A nanobody against Microbacterium acylphosphatase

Target acylphosphatase: MRRVRVVVEGVVQGVGFRWSTARQAERRDVVGWVRNAGADRVEAELEGGSDAVDAVVDWMRQGPTGSRVDDIAIEEIAPTGATAFELRPSV

Starting nanobody: QVQLVESGGGLVQPGRSLRLSCAASGYYRIPSKTAWYRQAPGKQRELVASIGFKGKTNYADSVKGRFTISRDNGKNTVYLQMNSLKPEDTAVYYCNVKLGDYWGQGTQVTVSS

The site centered on the target's strand from Val69 to Glu76, with Val7 and Glu9 alongside. The nanobody's CDR1 ran along this strand, CDR2 met its Val69 end, and CDR3 reached across to Val7. All structures and binding effects described here were computed, and none were measured. Numbering is sequential along each chain and follows no antibody scheme.

Changing tyrosine 27 to leucine and tyrosine 28 to phenylalanine in CDR1 gave what was likely a far poorer binder than the starting design. Tyr27 had rested on the target's Glu75. Tyr28 had hydrogen-bonded to its Arg2 and Asp54, lain against Val4, Ile74 and Glu76, and paired backbones with Ile74. The mutant had no reliable pose, and neither substitution could be blamed separately.

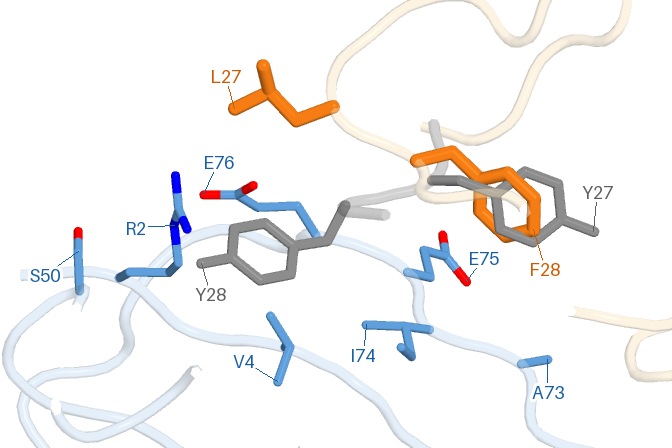
Binder substitutions Tyr27 to Leu and Tyr28 to Phe near target Arg2, Val4 and Glu75, with old side chains gray, new ones orange and target residues blue. The close-ups each come from a single predicted structure, whose polar contacts are dashed; the text goes by what most predictions agree on, which may be fewer bonds.

The mutant combining lysine 33 to arginine in CDR1 with phenylalanine 53 to leucine in CDR2 looked like a step backward in the model. Arg33 kept the backbone hydrogen bond to the target's Asp71. Phe53 had covered target residues Val69 through Ile72, whereas Leu53 reached only Asp71 and Ile72. The binder's Tyr27 also shifted from Glu75 to Ile74.

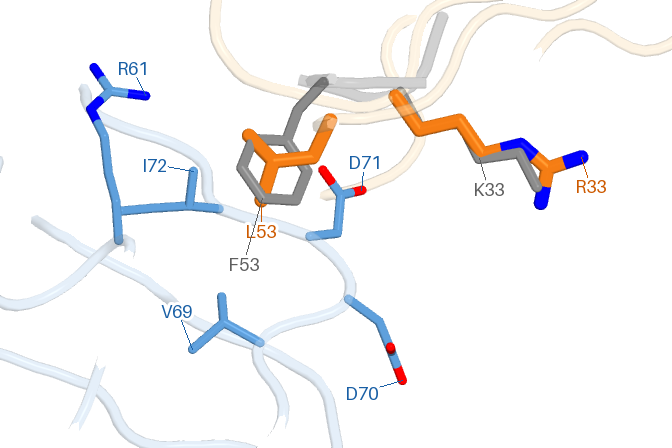
Binder substitutions Lys33 to Arg and Phe53 to Leu beside target Val69 through Ile72.

Tyrosine 28 to phenylalanine alone rendered the binder much less sticky in the prediction, with no dependable pose. Only a hydroxyl had been removed, which suggested that the hydrogen bonds to the target's Arg2 and Asp54 anchored this arrangement of CDR1.

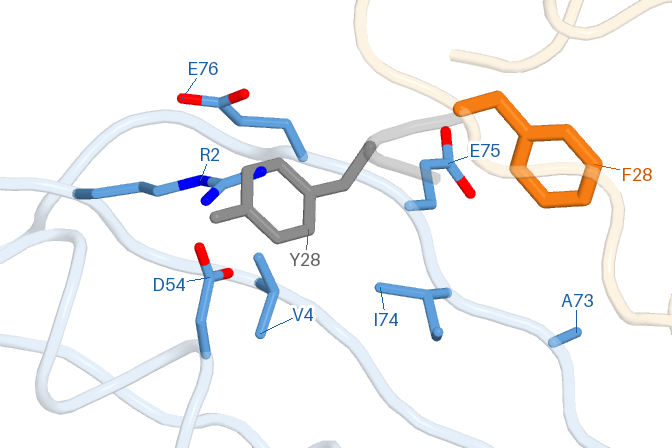
Binder Tyr28 to Phe near target Arg2, Val4 and Asp54.

For tyrosine 28 to isoleucine, predicted affinity declined steeply, and the complex again could not be placed with confidence. Isoleucine offered neither the ring that had lain on the target's Val4 and Ile74 nor a polar tip for Arg2 and Asp54.

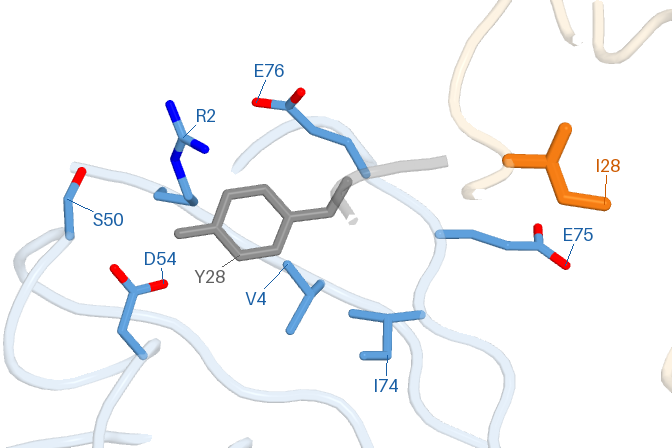
Binder Tyr28 to Ile, overlaid on the earlier pose near target Arg2, Val4 and Asp54.

Changing glycine 100 to methionine in CDR3 was expected to raise binding, and this mutant became the working design. Glycine had made no consistent contact, while methionine settled on the target's Val7 and Ala73, probably covering nonpolar surface that had been left open. The binder's Ser32 gained a hydrogen bond to the target's Ile72 backbone, although Tyr27 lost Glu75 and Tyr28 lost Glu76.

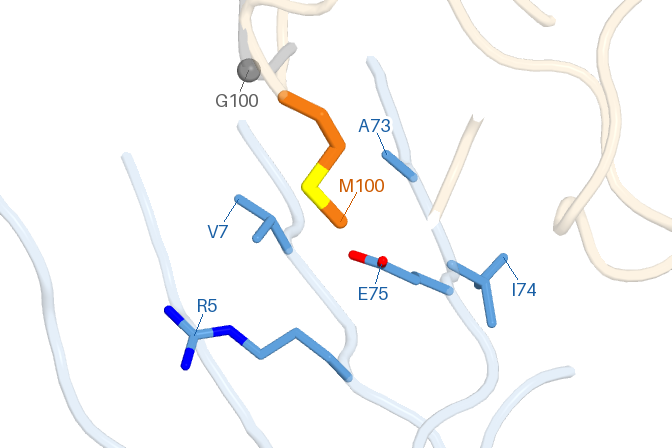
Binder Gly100 to Met beside target Val7 and Ala73.

Phenylalanine 53 to leucine, now on its own, likely made a poorer binder than the working design. Leucine again kept the target's Asp71 and Ile72 but gave up Val69 and Asp70. The broad ring apparently spanned this stretch better than a smaller, branched side chain.

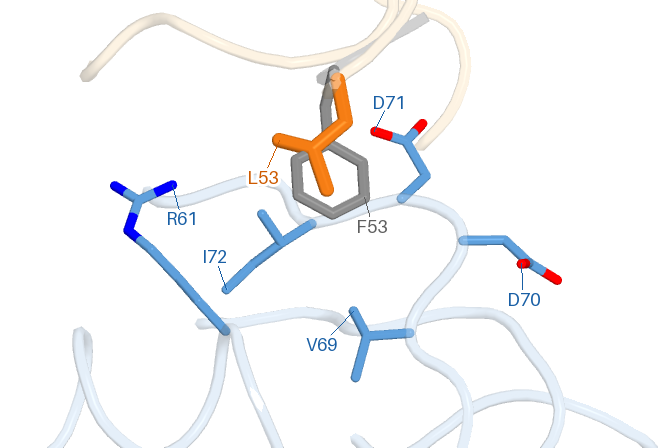
Binder Phe53 to Leu along target Val69 through Ile72.

The CDR2 mutant carrying phenylalanine 53 to arginine and lysine 54 to valine looked like a large step backward, with no credible modelled pose. The binder's Lys54 had only grazed the target's Val69, so losing the Phe53 ring was the more plausible cause, though the two substitutions were not separated.

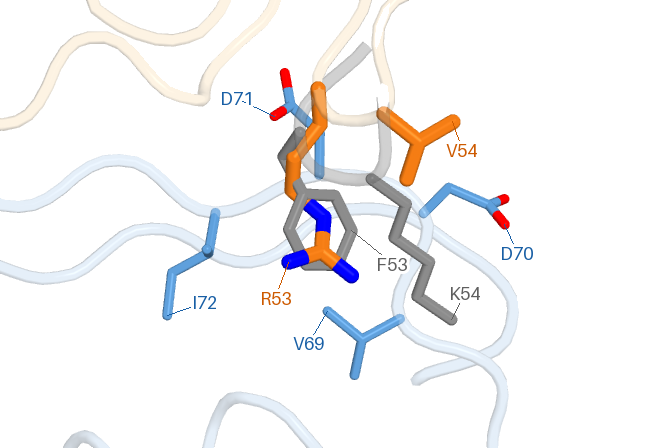
Binder substitutions Phe53 to Arg and Lys54 to Val near target Val69 through Ile72.

Together, arginine 29 to serine and proline 31 to isoleucine in CDR1 made the binder stickier in the model, and both were carried forward. Arg29 had by then formed a salt bridge with the target's Asp54. Ser29 instead sat against Ile74 and hydrogen-bonded to it backbone to backbone. Pro31 had brushed the target's Ile72, and Ile31 lightly touched Arg61, Ile72 and Ile74. The binder's Ser32 lost its bond to Ile72. The loop may have reseated along the strand, but neither substitution could take the credit alone.

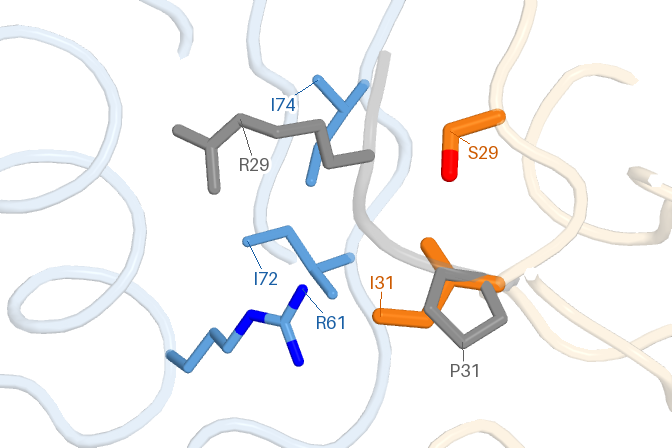
Binder substitutions Arg29 to Ser and Pro31 to Ile near target Arg61, Ile72 and Ile74, with the old binder overlaid on the new pose.

With serine 32 to valine, computed affinity fell far below that of the working design, and no trustworthy pose remained. Ser32 had sat against the target's Ala73. A branched side chain may have crowded the strand there, and it also lacked serine's capacity to hydrogen-bond.

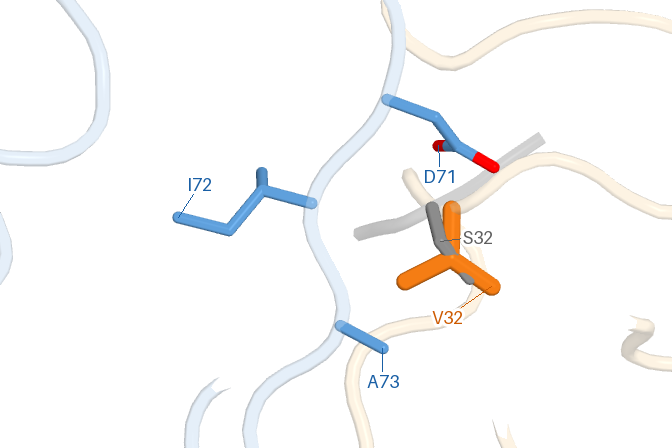
Binder Ser32 to Val beside target Asp71, Ile72 and Ala73.

Changing isoleucine 31 to tryptophan was predicted to lower binding. The large ring kept a glancing contact with the target's Arg61 but lost Ile72 and Ile74, so the added bulk bought no extra packing.

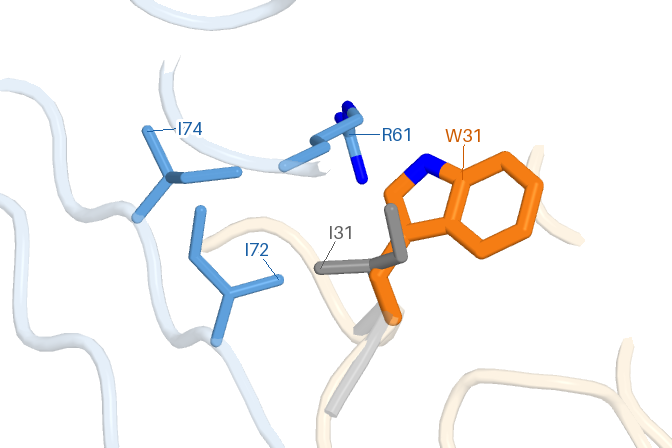
Binder Ile31 to Trp near target Arg61, Ile72 and Ile74.

Leucine 99 to asparagine in CDR3 likely gave a much poorer binder, one the model could not position reliably. Leu99 had nestled among the target's Val7, Glu9, Asp71, Ile72 and Ala73. An amide of similar size was probably too polar for the aliphatic surface those residues presented.

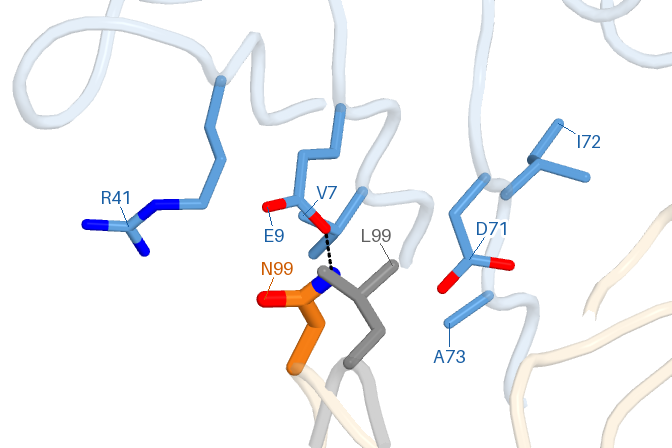
Binder Leu99 to Asn among target Val7, Glu9, Asp71, Ile72 and Ala73.

The leucine 99 to tyrosine mutant also looked like a major setback in the prediction, again without a convincing pose. Its long, rigid ring presumably did not fit where leucine had met the target's Val7 and Ala73. Taken with asparagine, this suggested that both shape and nonpolar character mattered.

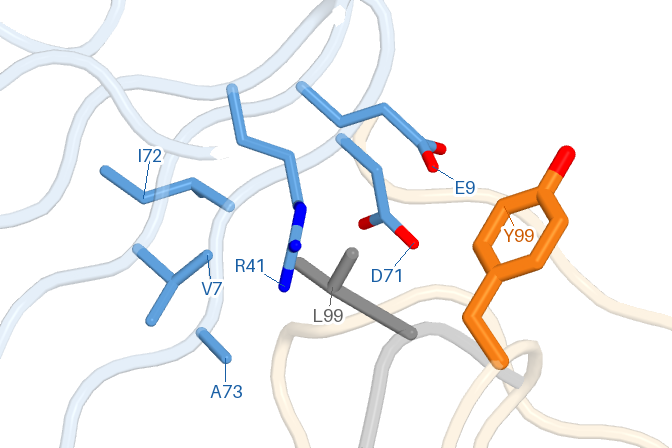
Binder Leu99 to Tyr, overlaid on the earlier pose near target Val7, Glu9 and Ala73.

Tyrosine 102 to proline in CDR3 left the binder far less sticky as modelled, and its placement became uncertain. The substitution removed a hydrogen bond to the target's Glu75. Proline may also have distorted the loop carrying Leu99 and Met100, so the loss could not be assigned to that bond alone.

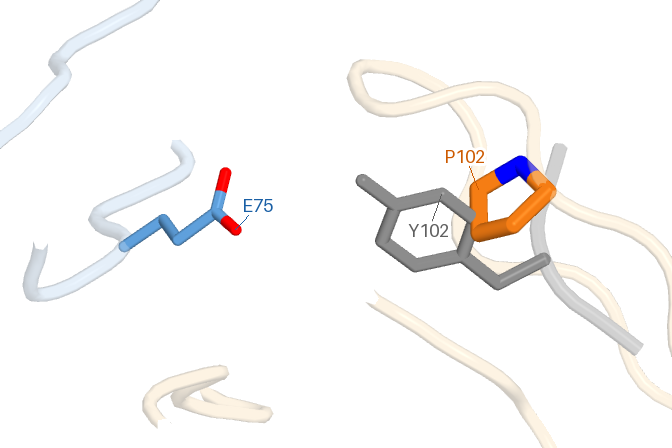
Binder Tyr102 to Pro beside target Glu75.

For isoleucine 31 to leucine, predicted affinity declined from the working design. Leucine skimmed only the target's Arg61, losing Ile72 and Ile74, although the binder's Ser32 gained a hydrogen bond to Asp71. Since these side chains are isomers, shape seemed to matter more than size.

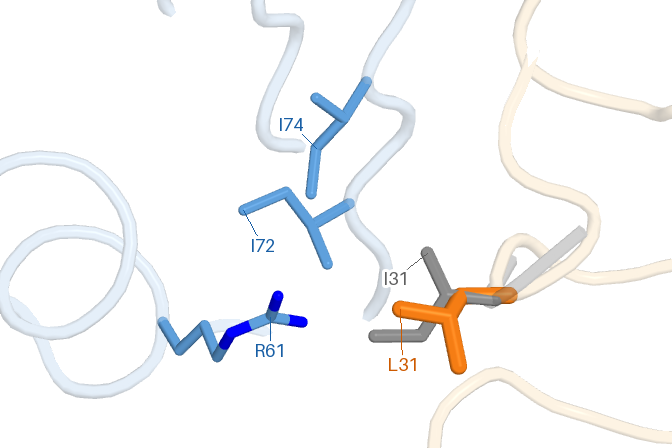
Binder Ile31 to Leu near target Arg61, Ile72 and Ile74.

Changing isoleucine 31 to tyrosine was expected to lower binding. The ring lay firmly against the target's Arg61 but left Ile72 and Ile74. The binder also gained a bond from Ser32 to the target's Asp71 and packing of Phe53 on Asp70, which evidently did not compensate.

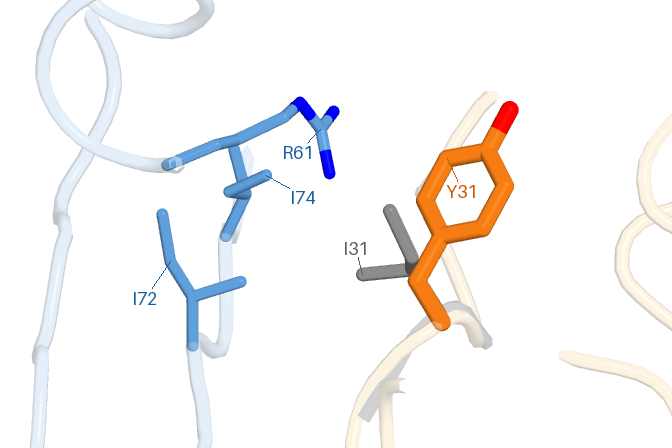
Binder Ile31 to Tyr near target Arg61, Ile72 and Ile74.

Isoleucine 31 to phenylalanine likely made a poorer binder as well. Phenylalanine pressed on the target's Arg61, Ile72 and Ile74, all of which isoleucine had only brushed, so the contacts did not explain the result. Isoleucine's branching next to the backbone, absent from all four replacements, may have helped shape the loop.

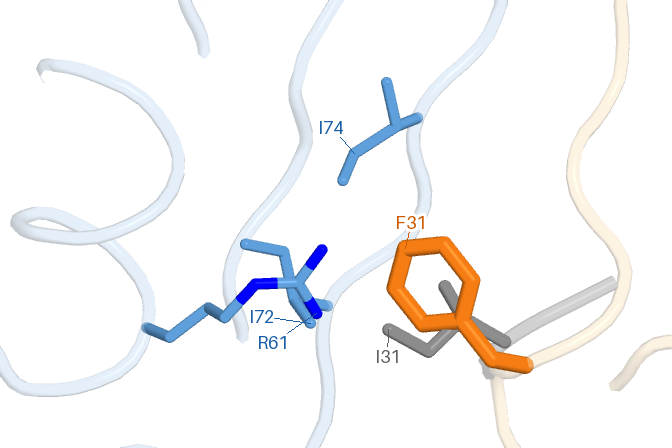
Binder Ile31 to Phe near target Arg61, Ile72 and Ile74.

The tyrosine 28 to phenylalanine mutant, made on the current working design, looked like an improvement in the model and was kept. Tyr28 no longer bonded to the target's Arg2 and Asp54, and only grazed Ala73, Ile74 and Glu75. Phe28 packed against Ala73 and Glu75, while the binder's Ser32 traded its Ala73 contact for a hydrogen bond to the Ile72 backbone. With its partners gone, the hydroxyl had apparently become dispensable, which would explain why the same substitution had fared so badly before.

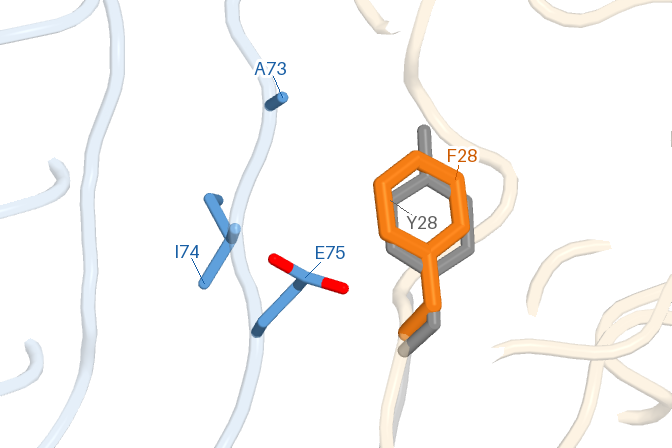
Binder Tyr28 to Phe beside target Ala73, Ile74 and Glu75.

This was the best design overall, combining Phe28, Ser29, Ile31 and Met100. It had a confidently modelled interface and was predicted to bind far better than the starting nanobody.

Final nanobody: QVQLVESGGGLVQPGRSLRLSCAASGYFSIISKTAWYRQAPGKQRELVASIGFKGKTNYADSVKGRFTISRDNGKNTVYLQMNSLKPEDTAVYYCNVKLMDYWGQGTQVTVSS

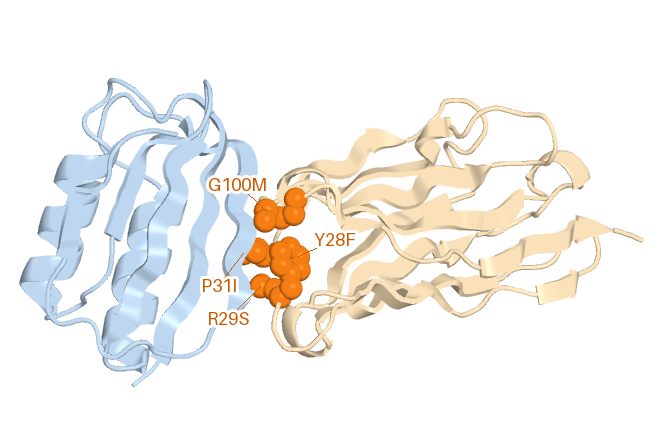
The final complex, with the target pale blue, the binder pale orange and side chains that differ from the start shown as orange spheres.

Overall, the predictions favored a binder that followed the target's Asp71 to Glu76 strand and covered its nonpolar surface. In the final model, binder residues Tyr27, Ser29 and Lys33 made backbone hydrogen bonds with Glu76, Ile74 and Asp71, respectively, and the small, polar Ser32 bonded to the Ile72 backbone. The favored binder side chains were leucine at 99 and methionine at 100 over the target's Val7 and Ala73 patch, phenylalanine at 53 against Asp71 and Ile72, isoleucine at 31, and tyrosine at 102 for Glu75. Position 28 was best served by tyrosine while it could reach the target's Arg2 and Asp54, and by phenylalanine once it lay near Ala73 and Glu75. The models argued against asparagine or tyrosine at 99, valine at 32, proline at 102, loss of the ring at 28 or 53, and leucine or aromatics at 31, even when these added contacts.